Q: Which surface of the target, an ATP-dependent DNA ligase from Nonomuraea, does this nanobody cover?

A: It covers a patch made mostly of loops, with short stretches of helix and strand, where hydrophobic side chains and prolines lie among charged residues. The structures and binding changes here are all computed predictions, not observations.

Q: These are the sequences, each numbered sequentially rather than by an antibody scheme.

Target: MKNLTAREIVVGGWKPGKGRRSGGIGSLVMGVFTPDGLTYVGHVGTGFTDADLEELHDLLGPLEVGHSPFTHPVPWRNRWVRPDLVGEVAYTMWTDERRLRHPVWRRLRPDKLPAEVTL

Starting nanobody: QVQLVESGGGSVQAGGSLRLSCAASGSTFTIGTAGWFRQAPGKEREGVAALYEVINKRYYADSVKGRFTVSLDNAKNTVYLQMNSLKPEDTALYYCAALATPPDGEKVPGFNWYWGQGTQVTVSA

Computed backbone of the complex, before any changes:
Amino acid sequence: MKNLTAREIVVGGWKPGKGRRSGGIGSLVMGVFTPDGLTYVGHVGTGFTDADLEELHDLLGPLEVGHSPFTHPVPWRNRWVRPDLVGEVAYTMWTDERRLRHPVWRRLRPDKLPAEVTL
Amino acid sequence: QVQLVESGGGSVQAGGSLRLSCAASGSTFTIGTAGWFRQAPGKEREGVAALYEVINKRYYADSVKGRFTVSLDNAKNTVYLQMNSLKPEDTALYYCAALATPPDGEKVPGFNWYWGQGTQVTVSA
């Protein structure tokens, strides 16, 4: 298992966890900006440390909005946030449906502006 | 439609100061997320400063930390970049960008960034 690529993504929402993560973050909803707006590119549900989840919980609360920031429908029932946060994920490839395959969370990227996060 | 207009650029000697403004017009939206970018001739555009009002955070490129300050005047719907202790390497075309919040939200989901046309800053030795 090699040849992982890393890239920036914008956090547009989160999905509650199940099982051990019930009541907390199960996954983040990822996007990138295109001329059409914020474009969904998948959910990332692995790679988080406990410290990552604590930090994200604190940041996502104030950012919550009542409607999707994404231009097109996103699968699942998600909690939506303003797309202010940029993160970095590792992944194996883009799928034909323009999703990041096997994404793994790495870290927040406060040094990156969301406007810089494009295809 | 939303229009962003930068102003306040000009020529100044090294060590001087300038204050750039980025005013939003033609819309009822509120600025909550905005940034300043710059591009010097022959170089890629780089982020200079960002403002995230909802989470009360500001970010600065290392090259400008301590010298530049980004701020927001909500009453005027205007973002400012105060540039102090200017250096010749700060010479560039400066752009602002802001994240538009949909006016009525529920009818047109999605967010997009709007960009200004740029204002020139020239710092002579």
């Amino acid at each position: 298992m090699k040849n992982l690529t890393a890239r920036e993504i914008v956090v547009g929402g989160w999905k509650p966890g199940k099982g051990r993560r019930s009541g907390g973050i199960g996954s983040l909803v990822m996007g990138v900006f295109t001329p059409d707006g914020l474009t969904y590119v998948g959910h990332v549900g692995t790679g988080f440390t406990d410290a990552d989840l604590e930090e994200l919980h604190d940041l996502l609360g104030p950012l919550e909005v009542g409607h999707s920031p994404f231009t097109h429908p996103v699968p699942w029932r998600n909690r939506w946030v303003r797309p202010d946060l940029v993160g970095e994920v590792a992944y194996t490839m883009w799928t034909d449906e323009r999703r990041l395959r096997h994404p793994v969370w790495r870290r927040l990227r406060p040094d990156k502006l969301p406007a810089e996060v494009t295809l | 439609q939303v229009q962003l207009v930068e102003s306040g650029g000009g020529s100044v000697q090294a060590g001087g100061s300038l204050r750039l403004s980025c005013a939003a017009s033609g819309s009822t939206f509120t600025i909550g997320t905005a940034g300043w970018f710059r591009q010097a001739p022959g170089k890629e555009r780089e982020g200079v400063a960002a403002l995230y009002e909802v989470i009360n955070k500001r970010y600065y490129a290392d090259s400008v930390k301590g010298r530049f300050t980004v701020s927001l005047d909500n009453a005027k719907n205007t973002v400012y970049l105060q540039m102090n202790s200017l250096k010749p390497e700060d010479t560039a075309l400066y752009y602002c960008a802001a994240l538009a919040t949909p006016p009525d939200g529920e009818k047109v989901p999605g967010f997009n960034w709007y960009w200004g046309q740029g204002t020139q800053v020239t710092v002579s030795a």

Would Y59N with F111G leave binding unaffected?

A: No, predicted binding drops sharply. The binder's Tyr59, in CDR2, rests on the target's Pro110. Its Phe111, in CDR3, lies against the target's Pro69 and Pro83, with a backbone hydrogen bond to Pro69. The mutant has no reliable placement. Aromatic rings pack well on prolines, so losing either could be responsible.

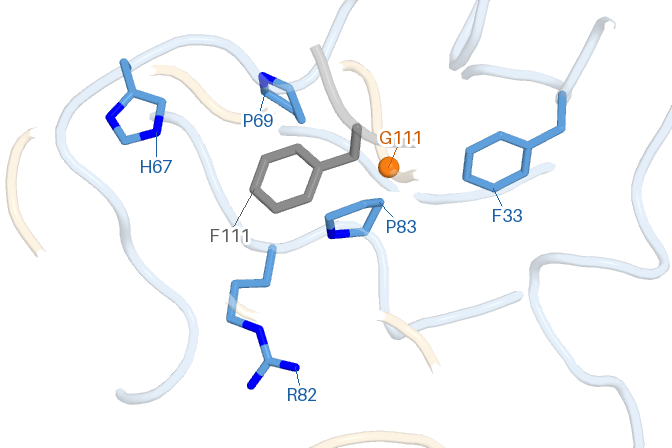
F111G near the target's Pro69, Arg82 and Pro83, with the old side chain gray, the new one orange and target residues blue. Throughout, dashed lines are the polar contacts of just the one model drawn; some don't hold up in repeat predictions, and the text doesn't count them.

Q: Where does L99Y with W113A stand against the best design so far?

A: About level in predicted binding. Both are in CDR3. Tyr99 keeps leucine's contact with the target's Pro83 and adds Phe33. Trp113 covers the target's Phe33, Pro114 and Ala115, whereas alanine reaches only Ala115. The gain and loss may cancel.

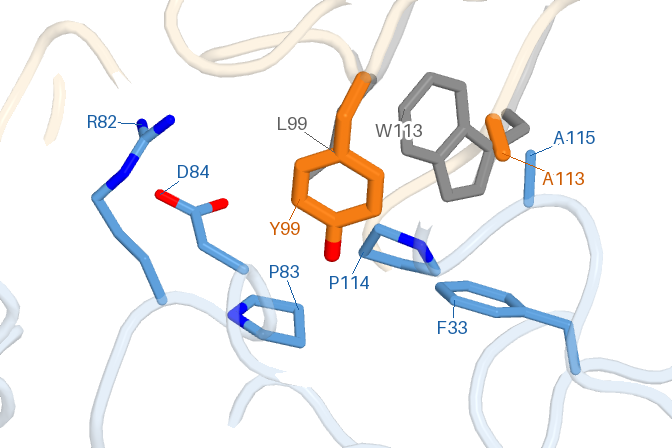
L99Y and W113A near the target's Phe33, Pro83, Pro114 and Ala115.

Q: Is P109V deleterious?

A: No, it is predicted to be neutral. This CDR3 proline only grazes the target's Ser68, Phe70 and Thr71, and valine makes no lasting contact, so there seems little to lose.

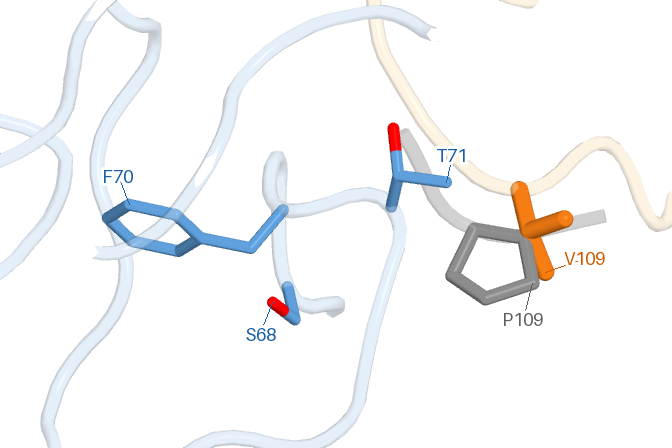
P109V beside the target's Ser68, Phe70 and Thr71.

Q: Is T33R bad news for binding?

A: Yes, predicted binding suffers. The binder's Thr33, in CDR1, hydrogen-bonds to the target's Arg82 and Asp84 and sits against Asp84. With arginine, the complex becomes uncertain. Although it could pair with an aspartate, it is probably too long here and may be repelled by Arg82.

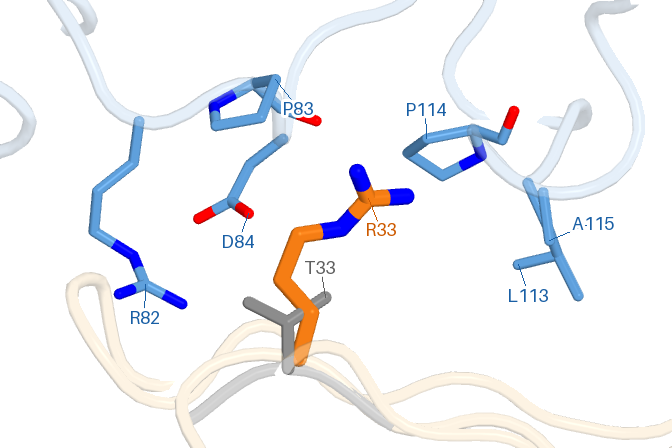
T33R laid onto the earlier design's pose, near the target's Arg82, Pro83 and Asp84.

Q: Is the interaction likely to be reinforced by N112S?

A: No, it is likely left as is. Asn112, in CDR3, brushes the target's Phe33, Pro35 and Gly37, and the shorter serine has no consistent partner. The binder's Val54 picks up the target's Pro62, to no evident benefit.

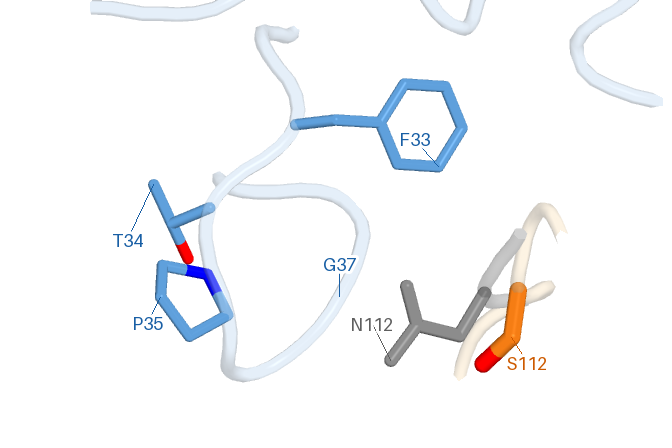
N112S near the target's Phe33, Pro35 and Gly37.

Q: Would A50V with F111Q leave binding unchanged?

A: No, binding is expected to drop. The binder's Ala50, in CDR2, sits against the target's Leu113, and Phe111 covers the target's Pro69 and Pro83. This mutant cannot be placed with confidence. Valine may crowd the leucine, or polar glutamine may be a poor substitute for the ring.

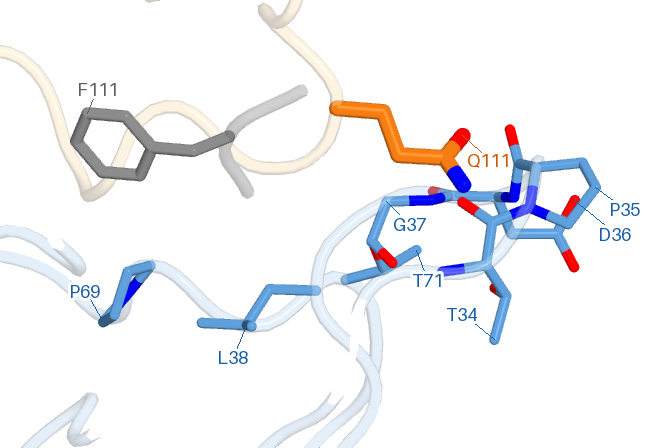
F111Q laid onto the earlier design's pose, near the target's Gly37, Leu38 and Pro69.

Q: How does I55M with G110T compare with the best design so far?

A: Predicted binding is roughly level. In CDR2, Ile55 touches the target's Leu63, while methionine reaches Leu59 and Leu85 instead, exchanging one hydrophobic fit for another. In CDR3, Thr110 loses glycine's backbone hydrogen bond to the target's Ser68 and finds no replacement. The binder's Thr33 gains contact with the target's Pro114.

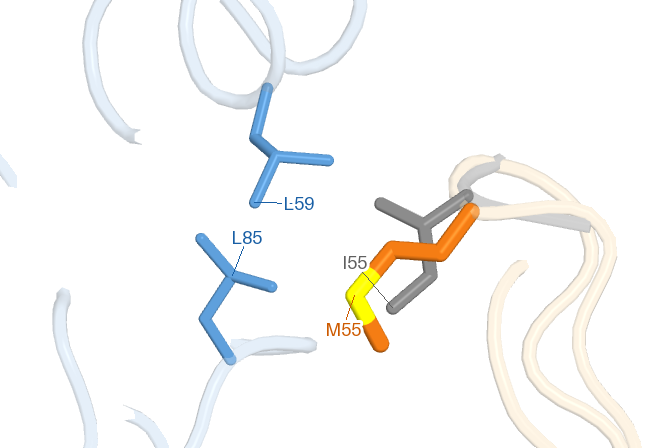
I55M near the target's Leu59 and Leu85, with the old binder laid onto the new pose.

Q: Does N112D harm binding?

A: No, the prediction is neutral. Of asparagine's faint contacts with the target's Phe33, Pro35 and Gly37, aspartate retains just Gly37. The position seems peripheral enough to tolerate a negative charge.

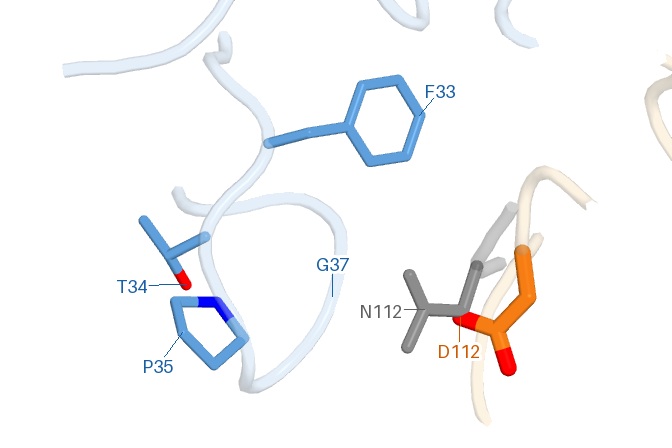
N112D beside the target's Phe33, Pro35 and Gly37.

Q: Does L99P with T101S spell trouble?

A: Yes, modelled binding weakens. In CDR3, Leu99 leans on the target's Pro83 and Thr101 hydrogen-bonds to its Arg82. No dependable arrangement emerges for the mutant. Serine keeps a hydroxyl while proline constrains the backbone, so I suspect the proline, though the effects are not separated.

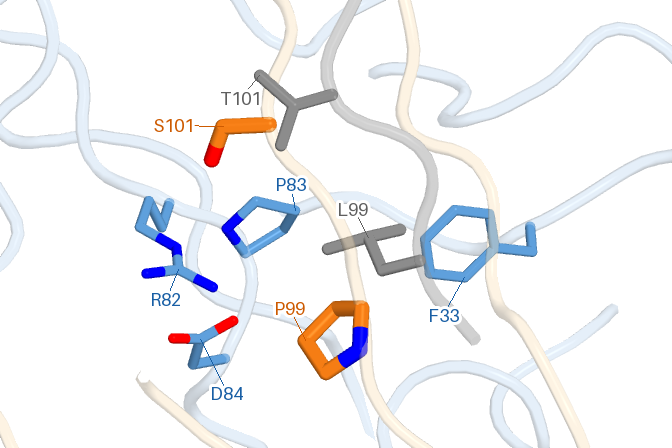
L99P and T101S near the target's Phe33, Arg82, Pro83 and Asp84.

Q: Is F111Y with W113I likely to reinforce the interaction?

A: Yes, a large gain is predicted, and this mutant becomes the best design so far. Tyr111 keeps the ring against the target's Pro69 and Pro83 and adds Arg82, although the backbone hydrogen bond to Pro69 goes. Ile113 covers the target's Phe33, Pro114 and Ala115, as tryptophan does, and the binder's Thr33 gains the target's Pro114. Tyrosine's polar tip may suit the arginine, and isoleucine may fit more snugly, but neither can take sole credit.

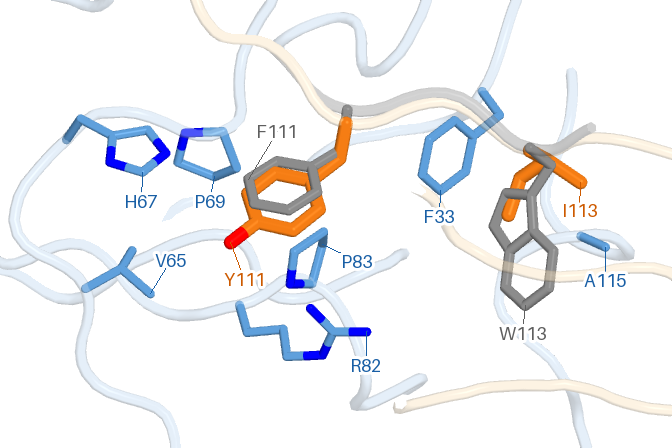
F111Y and W113I among the target's Phe33, Pro69, Arg82, Pro83 and Ala115.

Q: With those carried forward, would I55R with L99F leave binding unaffected?

A: No, computed binding falls steeply. In the best design so far, Ile55 contacts the target's Leu59 and Leu63, and Leu99 its Phe33 and Pro83. The mutant's position on the target is unresolved. A charge among leucines is a plausible cause. Tyrosine is tolerated at 99 alongside Ala113, so a ring there need not be harmful, though it might be crowded beside Ile113.

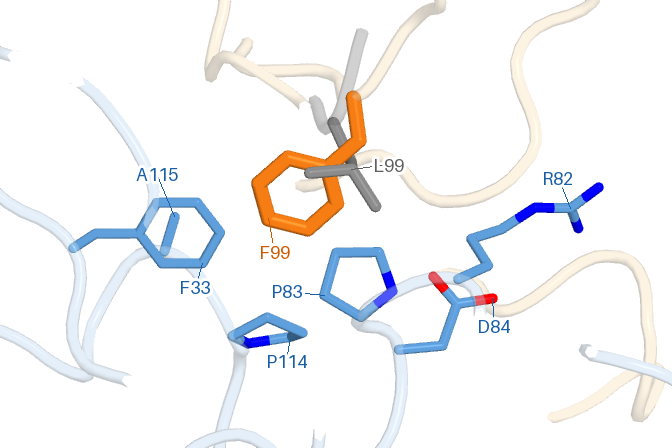
L99F near the target's Phe33, Pro83 and Pro114.

Q: Where does L99G with Y111Q stand?

A: Far behind in predicted binding. Leu99 packs against the target's Phe33 and Pro83, and Tyr111 against its Pro69, Arg82 and Pro83. The mutant has no convincing fit, perhaps because these mutations together strip the hydrophobic cover from Pro83.

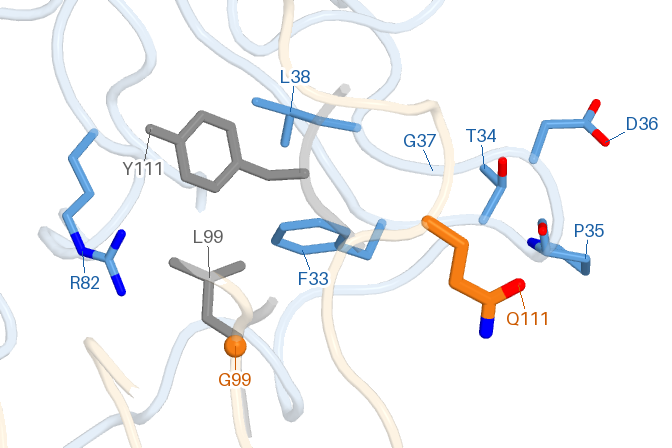
Y111Q and L99G laid onto the earlier design's pose, near the target's Phe33, Leu38 and Arg82.

Q: Is I55L with N112K deleterious?

A: No, it is predicted to be advantageous, and both mutations are carried forward. Leu55 retains the target's Leu63 but gives up Leu59. Asn112 has no stable contact in the preceding design, whereas lysine skims the target's Pro35 and Asp36. Attraction to that aspartate could help, but these contacts do not clearly explain the gain.

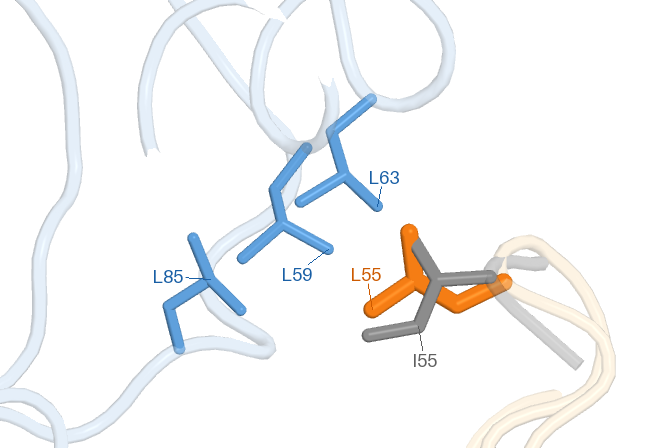
I55L near the target's Leu59, Leu63 and Leu85.

Q: Is G35P with L55G bad news?

A: Yes, predicted binding suffers badly. In CDR1, Pro35 presses on the target's Leu113, which glycine only grazes, but Gly55 loses the target's Leu63. The interface also shifts. The binder's Glu53 gains a salt bridge to the target's Arg82, and its Tyr59 and Leu99 gain the target's Leu113 and Pro114, respectively. Meanwhile, the binder's Thr33 loses its hydrogen bond to Arg82, and its Tyr52 leaves the target's Asp84. The new contacts apparently cannot offset the losses, or possible strain from proline.

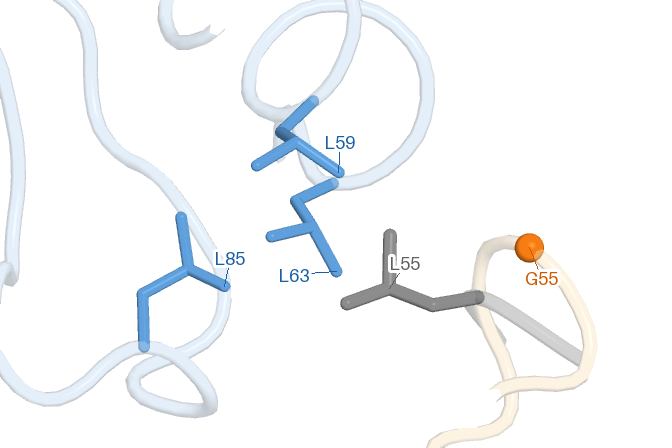
L55G beside the target's Leu59, Leu63 and Leu85.

Q: Is G110N likely to strengthen the interaction?

A: No, binding is expected to stay about the same. Gly110 has no persistent contact by now, and asparagine just brushes the target's Asp36, Gly37 and Thr71. The binder's Lys57 and Pro109 gain the target's Leu59 and His67, respectively, but these additions seem to matter little.

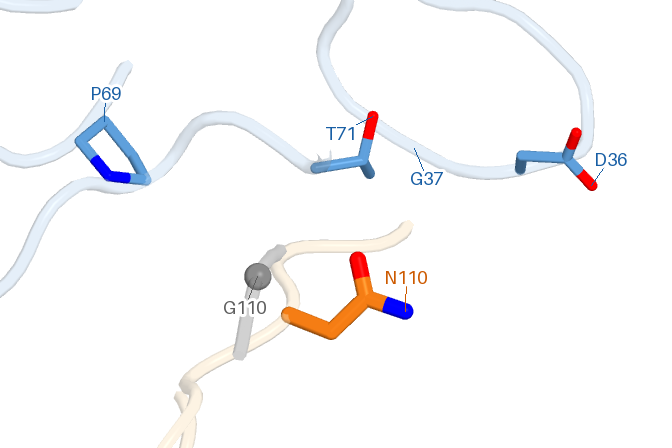
G110N near the target's Asp36, Gly37 and Thr71.

Q: Would L99I leave binding as it is?

A: No, predicted binding rises, and the mutation is kept. Isoleucine holds on to the target's Phe33 and trades Pro83 for Pro114. The binder's Tyr111 gains backbone hydrogen bonds to the target's Leu38 and Pro69, and its Tyr59 gains the target's Leu113. The binder's Thr33 and Tyr52 lose packing against the target's Asp84 and Leu113, respectively. Isoleucine branches closer to the backbone than leucine, which may seat CDR3 better.

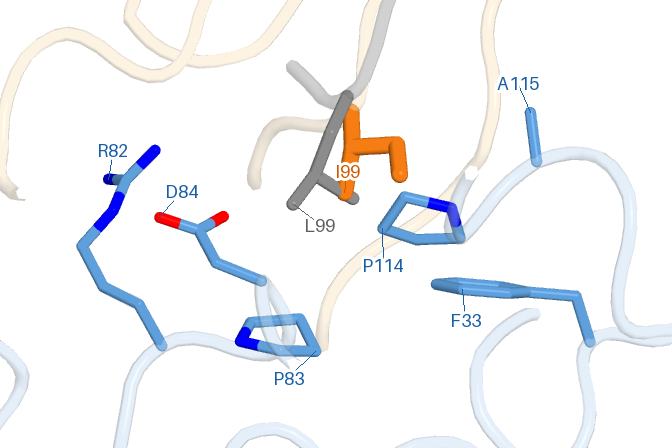
L99I near the target's Phe33, Pro83 and Pro114.

Q: Which design is best overall?

A: The one combining I55L, L99I, F111Y, N112K and W113I. It is predicted to bind far better than the start, with a confidently modelled interface.

Final nanobody: QVQLVESGGGSVQAGGSLRLSCAASGSTFTIGTAGWFRQAPGKEREGVAALYEVLNKRYYADSVKGRFTVSLDNAKNTVYLQMNSLKPEDTALYYCAAIATPPDGEKVPGYKIYWGQGTQVTVSA

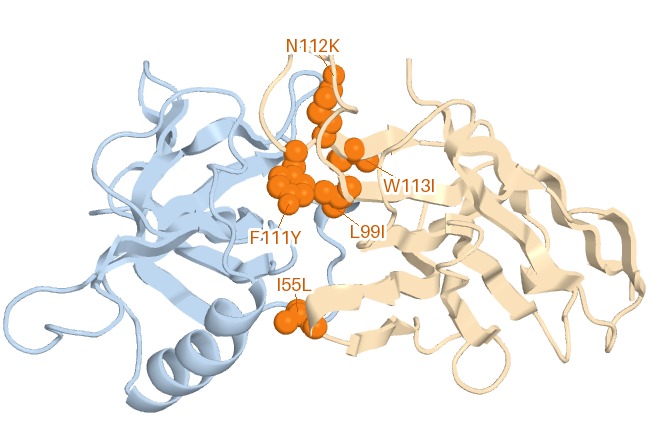
The final complex, with the target pale blue, the binder pale orange and side chains that differ from the start as orange spheres.

Q: What does this target want from a binder?

A: The predictions favor hydrophobic packing around a small polar anchor. That anchor is the binder's Thr33, hydrogen-bonded to the target's Arg82 and Asp84. In CDR3, they favor tyrosine at 111 over the target's Pro69, Arg82 and Pro83, and isoleucines at 99 and 113 against its Phe33 and the Pro114 and Ala115 patch. In CDR2, they favor an uncharged, hydrophobic side chain at 55, such as leucine, facing the target's Leu63.

The binder's Phe37, Ala50, Tyr52, Val54, Tyr59 and Trp115 complete the packing, mostly along the target's Asp111 to Glu116, though none is tested alone. Binder positions 109, 110 and 112 appear tolerant, with lysine at 112 possibly helpful.

The predictions argue against arginine at binder position 33. More tentatively, since these mutations come in pairs, they disfavor losing the ring at 111, arginine or glycine at 55, and proline, glycine or phenylalanine at 99.